# A minibinder against a cyclic di-GMP phosphodiesterase

The starting design is a 65-residue minibinder that lays a β-sheet against a cyclic di-GMP phosphodiesterase from Gammaproteobacteria. Every structure and outcome here reflects a model's prediction of the interface, not a laboratory result.

Target sequence: MFSEFIFCDDAKLNEIEENIWIARNIRHAMEIGELFLVYQPIVDINTRAILGAEALCRWVSAERGIISPLKFITIAEDIGFINELGYQIIKTAMGEFRHFSQRASLKDDFLLHINVSPWQLNEPHFHERFTTIMKENGLKANSLCVEITETVIERINEHFYLNIEQLRKQGVRISIDDFGTGFVKPETFL

Starting design: MSVAVSVKYDEDGRIKKVFISVREGDYTVDVFVKRLDEDRAEVIVAVWDEDGNYEQERFEVELER

Modelled complex:
């Protein structure tokens, strides 16, 4: 005698539970250091020289293990947490880059890439806060690249364009990270 | 294939945490290692893709000095 279960409903319920759990726990996870950055080298295909690195956010929960960045970033955007998380990512990336650059022989043109959601760029004064953190860490604007993530956003406002313009005027590079998968074409700095 | 890494050290200069993320095609393999004490570490290995498939395993390993 066998019990039969309807697994498609169970898989969907598990996904919904995980999303709710992420939404409820991500702020605390940030506060206790379960969120951190990993760095992916950017390498010249022909010379194999390291051109820079991209900072990527990761979450390892003591309770749940590794949490998919695709899931928790999307949820942070949906619940309006991405702006606060984004500033923490920027602070951490620039601080870690400062320490790394003091201990390593980096080329003058080494470029740190930081992902920024369109939601963050819609906020007034994002460029001012970004610049403040940059200066607090003694970083040059031309060592930084803001990669705008391909998030579907209902409305891009005037602050979005002002923030990008002000960052570019200071020498920060702007790029679109997710080429060919959304409504925005890559704008490369090279 | 792309690789992203984070390494954190304890106050004695020994590795405390390592995270390695390897992207190969449509899949990512994440490996997290956290030292629990002088002789043991927790390891988490996860595989995920852009279609939402996601699996992971957690276990302990014995460290050699």

The binder's first strand runs along target residues Leu37 to Gln40, pairing backbones at Tyr39. In mid-sheet, binder Phe19 rests against target Phe36, Val38, Arg58, Val60 and Ile66. The later strands cover the target loop from Ala62 to Ser68. Both chains have an Arg58, so keep the two apart. Each round mutates the parent, meaning the best design so far.

## The first strand and the loop-facing surface

Round 1 makes A4V and W48Y. Judged against the parent, the pair is predicted to diminish binding. Val4 still touches target Val38 and Gln40, and Tyr48 still meets target Pro69. However, the first strand loses its hydrogen bonds to target Leu37 and Tyr39, suggesting that the branched valine may wedge the strands apart.

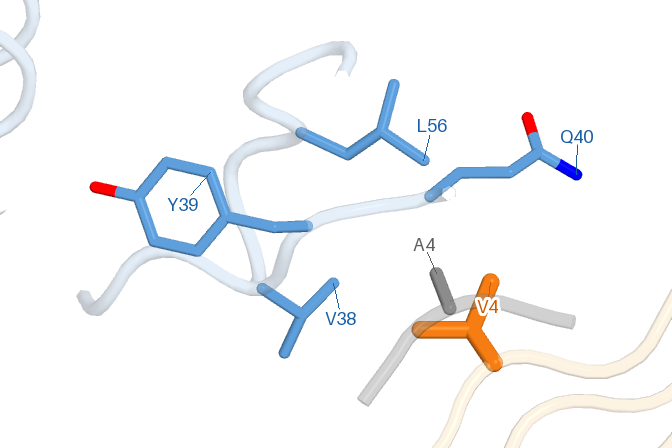
A4V, with the old side chain gray, the new one orange, and target Val38, Tyr39, Gln40 and Leu56 blue. In every panel, a dashed line is a polar contact in that particular model; the text goes by what most predictions agree on, which may be fewer bonds.

With A4I and D30N in round 2, the binder is expected to bind less avidly. In the parent, Ala4 lies against target Val38 and Gln40, and Asp30 against target Ile66. The variant cannot be placed reliably, so its contacts offer no explanation.

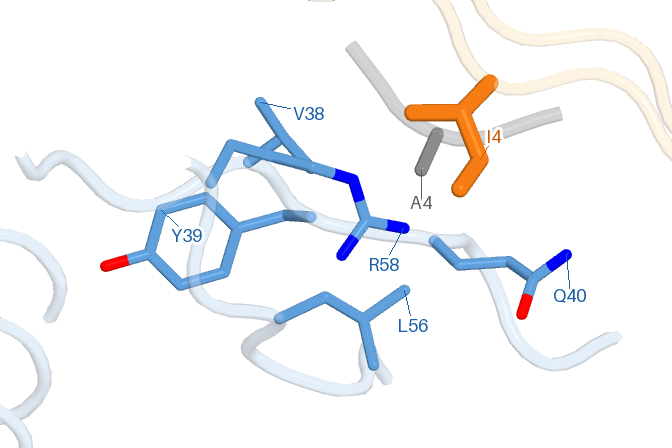
A4I beside target Val38, Tyr39 and Gln40.

Round 3 evaluates A46R and W48L, and the result is modelled as a looser binder. Arg46 keeps alanine's contact with target Ile66, but Leu48 lets go of target Pro69. Losing an aromatic ring against proline is one possible cost, and placing a long, charged side chain beside isoleucine is another.

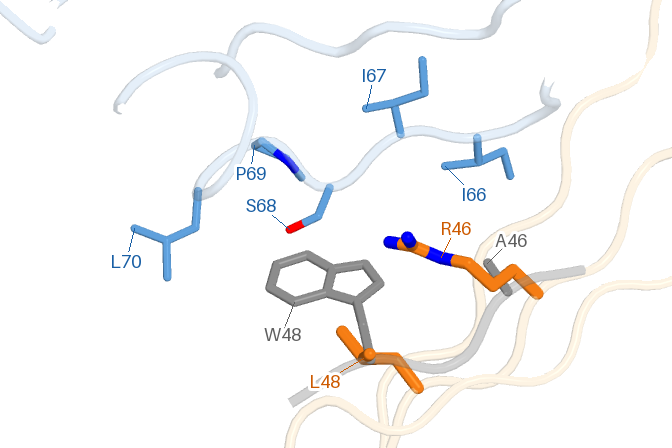
A46R and W48L with target residues Ile66 to Leu70.

With A46V and R58L installed in round 4, the predicted binder is far inferior. Ala46 touches target Ile66 in the parent, while binder Arg58 hydrogen-bonds to the backbone of target Ala62. A leucine side chain cannot make that bond, although the variant's position is too uncertain to establish this as the cause.

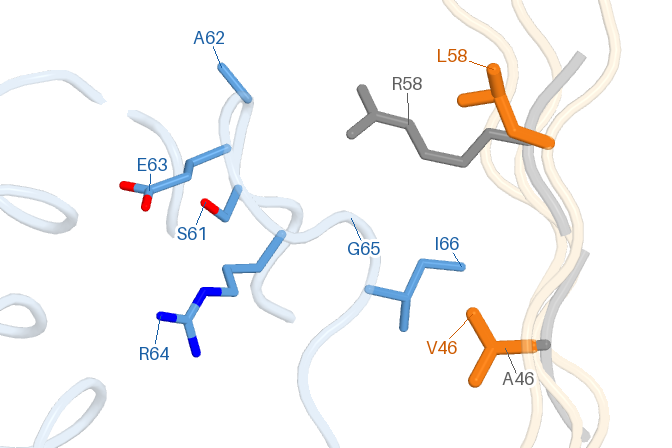
R58L and A46V, superimposed on the parent's pose, with target residues Ser61 to Ile66.

In round 5, V5D and R58V confer diminished predicted binding. Asp5 preserves the backbone pairing with target Tyr39, whereas Val58 loses hold of the target loop. Binder Asp30 gains a salt bridge to target Arg58, apparently too little to compensate.

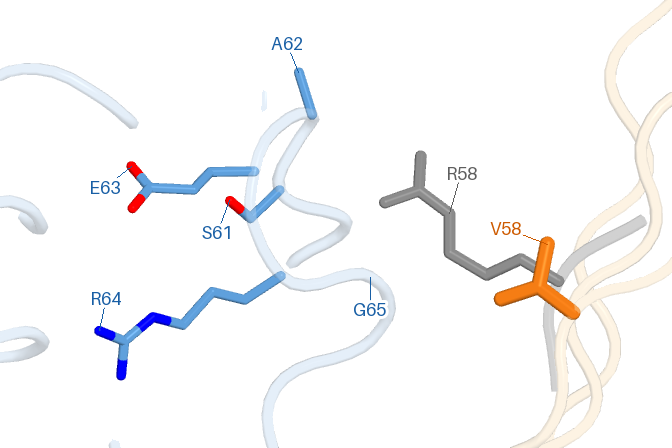
R58V beside target residues Ser61 to Gly65.

## The central patch and its flanks

With V5S and F32Y in round 6, the model expects more avid binding, and this variant becomes the parent. Ser5 keeps the backbone bond to target Tyr39, and Tyr32 lies against target Val60 as phenylalanine does. Hydroxyl groups may suit partly exposed sites, but no new contact explains the gain, and neither mutation can be credited alone.

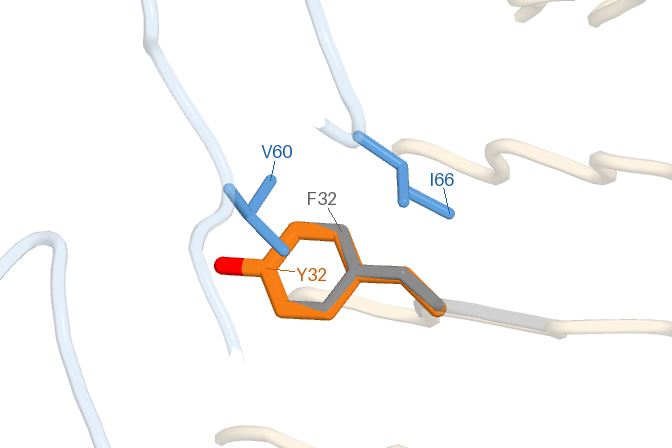
F32Y with target Val60 and Ile66.

Round 7 tests F19M and Y32N, giving a much looser binder in the prediction. The parent's Phe19 spans the largely hydrophobic central patch, and Tyr32 joins it at target Val60. No dependable arrangement emerges for the variant. Removing both rings, one for a small polar amide, plausibly leaves the patch poorly covered.

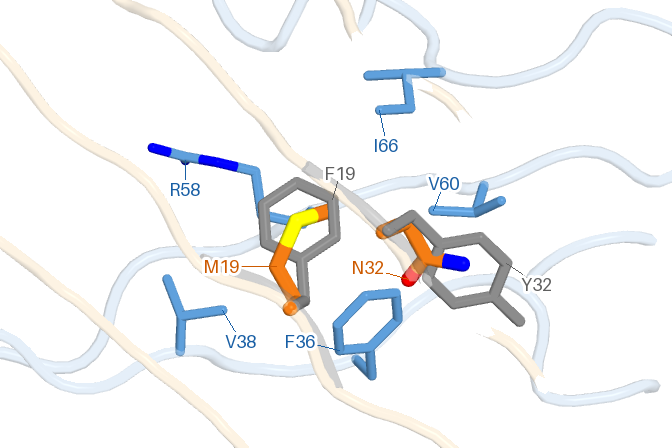
F19M and Y32N with target Phe36, Val38, Arg58, Val60 and Ile66.

Round 8 installs Y54F and Q56R, and the computed binder is inferior. Phe54 still lies along the loop but lacks the hydroxyl that bonds to the backbone of target Ile66. Arg56 retains glutamine's bonds to the backbone of target Arg64 and Ile66 and adds a salt bridge to target Glu18. Elsewhere, the bonds to target Tyr39 and Ala62 disappear, so the losses seem to outweigh the new charge pair.

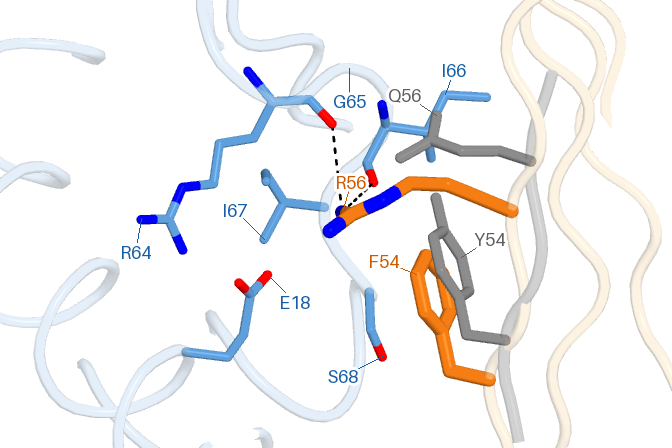
Q56R and Y54F with target Glu18 and residues Arg64 to Ser68.

Against the parent, round 9's A4I and S5V are predicted to diminish binding greatly. Ile4 touches target Val38 and Gln40 as alanine does, but Val5 no longer pairs with target Tyr39. Because valine supports that pairing in the starting design, bulk at position 4 is the likelier cause.

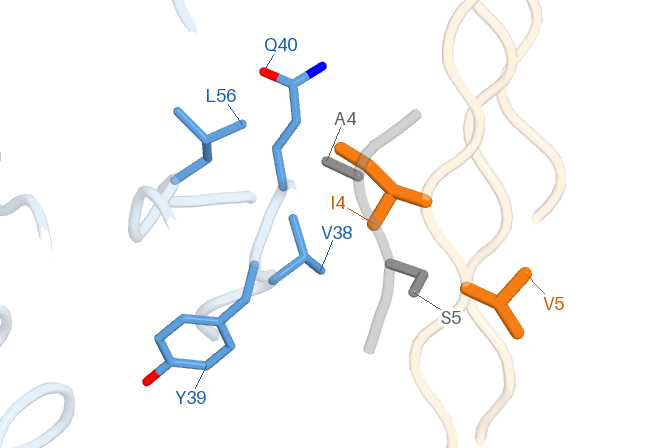
A4I and S5V beside target Val38, Tyr39 and Gln40.

With F19M and W48I in round 10, the binder is expected to bind more avidly, and both mutations carry forward. Met19 keeps phenylalanine's partners except target Val60, which binder Tyr32 covers while now also reaching target Phe36. Whereas Trp48 rests on target Pro69 and Leu70, Ile48 only grazes Ser68 and Pro69. Nearby, the backbone of binder Gly52 gains a hydrogen bond to target Ser68, and binder Tyr54 meets target Lys71. Removing the large indole may let the sheet settle, and the contrast with round 7 suggests that methionine works when position 32 stays aromatic.

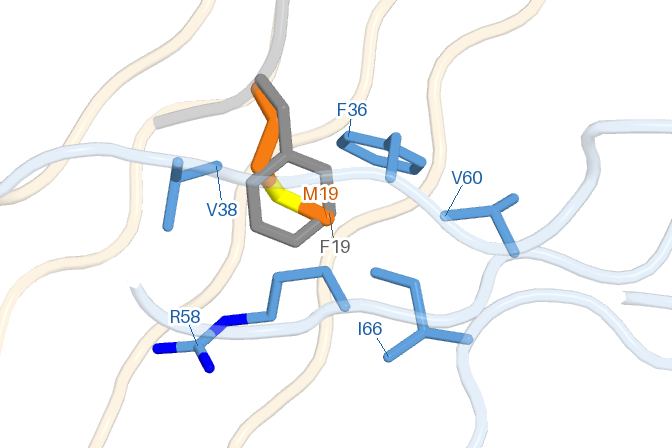
F19M among target Phe36, Val38, Arg58, Val60 and Ile66.

Round 11 examines Y32F and Y54F, and the modelled binder is far looser than the parent. Phe32 maintains the contacts with target Phe36 and Val60. Tyr54 hydrogen-bonds to target Glu18 and lies against Ile67, Ser68 and Lys71, but Phe54 merely brushes the target, and binder Gly52 loses its bond too. The hydroxyl at position 54 probably holds the ring in place.

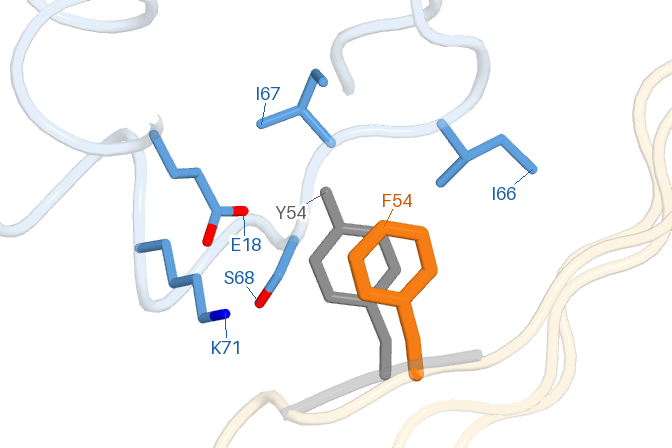
Y54F with target Glu18, Ile66, Ile67, Ser68 and Lys71.

## Charged contacts and the rim

With K8R and D30T in place for round 12, the prediction is an inferior binder. Arg8 keeps lysine's salt bridge to target Glu96 and adds a bond to the backbone of target Leu37. Thr30 touches target Ile66 but gives up aspartate's salt bridge to target Arg58, which also loses its hydrogen bond with binder Ser21. Stripping that arginine of polar partners is the likely cost.

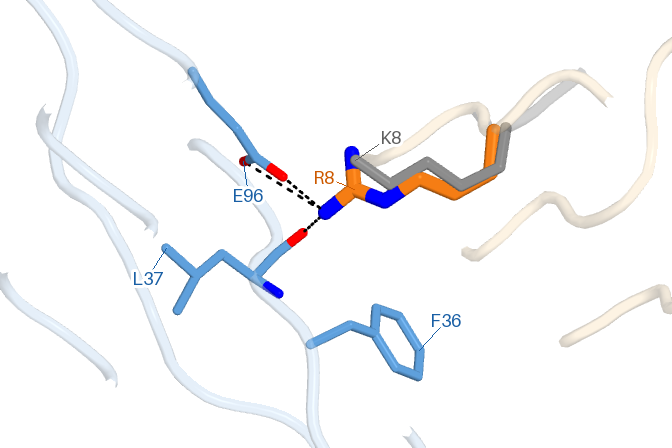
K8R with target Phe36, Leu37 and Glu96.

Round 13 introduces K17Q and E50K, which confer improved predicted binding and pass into the parent. Lys17 skims target Gly33, and Gln17 skims Phe36 instead. Position 50 makes only glancing contact with target Leu70 either way. Redistributed charge may help, but these slight contacts do not explain the gain.

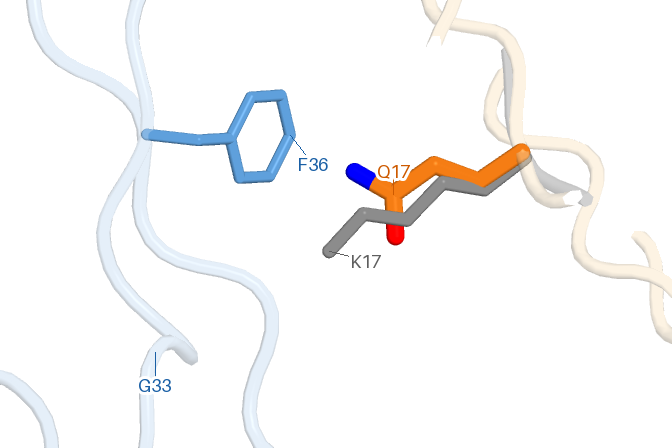
K17Q near target Gly33 and Phe36.

With S21W and R58T in round 14, the binder is expected to bind far less avidly. The parent's Ser21 hydrogen-bonds to target Arg58, while binder Arg58 bonds to the backbone of target Ala62 and Glu63. The variant has no reliable placement, so we can only infer that tryptophan crowds the center or that threonine is too short to reach the loop.

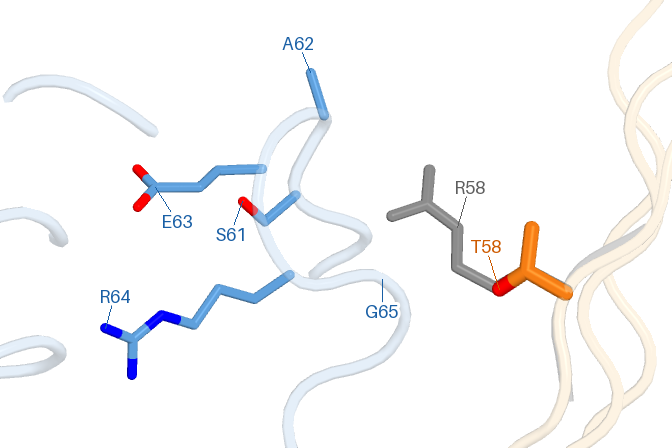
R58T beside target residues Ser61 to Gly65.

Round 15 evaluates S2F and A4I, and the computed result is a much looser binder. Phe2 still contacts target Gln40, and Ile4 still contacts target Val38, Tyr39 and Gln40. Yet binder Ser5 loses its pairing with target Tyr39, and binder Ser21 its bond to target Arg58. Added bulk again appears to hold the backbones apart.

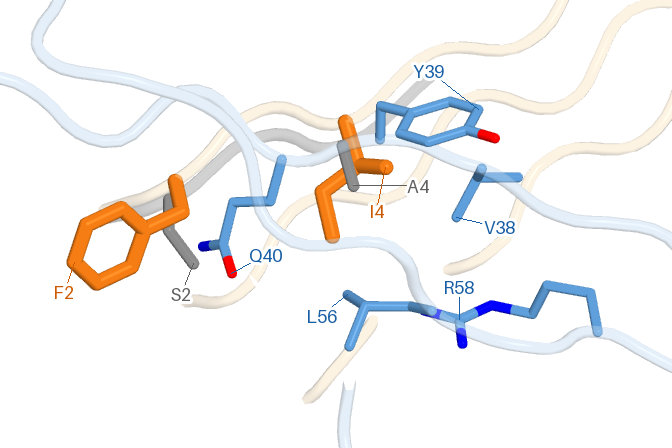
A4I and S2F beside target Val38, Tyr39 and Gln40.

With D30N and N53D installed in round 16, the binder is predicted to be far inferior. Asn30 lacks the charge that pairs Asp30 with target Arg58, while Asp53 adds a charge where asparagine only brushes target Lys71. The model cannot settle on a binding position. Losing the salt bridge is a plausible cause, consistent with round 12.

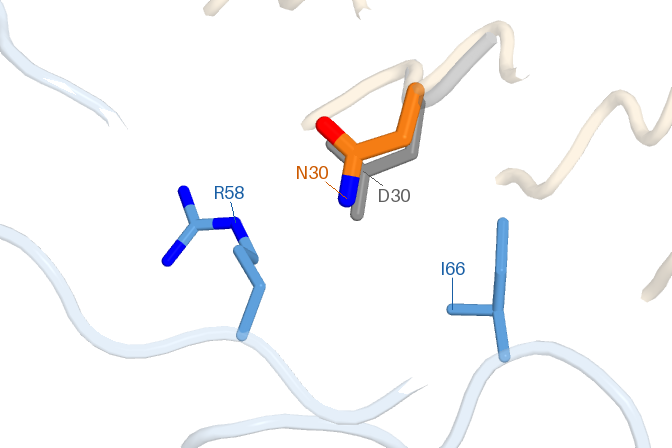
D30N, superimposed on the parent's pose, with target Arg58 and Ile66.

## The whole interface

The best design comes from round 13 and carries V5S, K17Q, F19M, F32Y, W48I and E50K. It is predicted to bind far better than the starting design, and its interface is modelled with confidence.

Final design: MSVASSVKYDEDGRIKQVMISVREGDYTVDVYVKRLDEDRAEVIVAVIDKDGNYEQERFEVELER

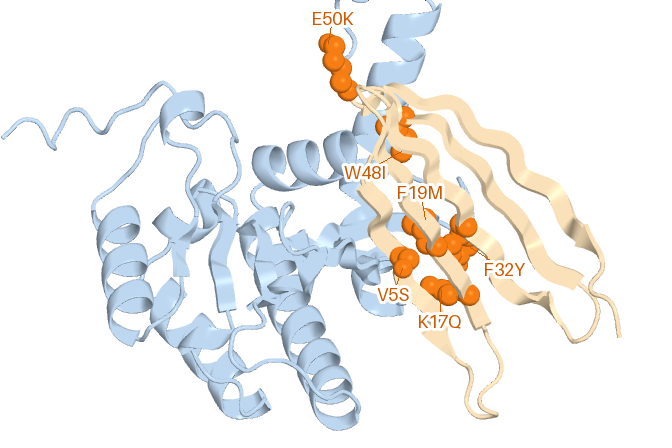
The final complex, with the target pale blue, the binder pale orange, and side chains that differ from the start as orange spheres.

Because mutations come in pairs, preferences at single positions remain inferences. The predictions favor a first strand close enough to pair with target Tyr39, with a small Ala4 beside Ser5. Over the central patch, they favor hydrophobic Met19 supported by aromatic Tyr32, while small, polar Ser21 and acidic Asp30 partner target Arg58.

Along the target loop, they favor nonpolar Ile44 and Ala46 against target Ile66, with Gln56 and binder Arg58 hydrogen-bonding to the loop's backbone. Binder Tyr54 supplies a hydroxyl for target Glu18, and position 48 need not be aromatic. The changes to avoid are branched bulk at position 4, loss of the acid at 30, loss of the ring at 32 or the hydroxyl at 54, and shorter side chains at 58.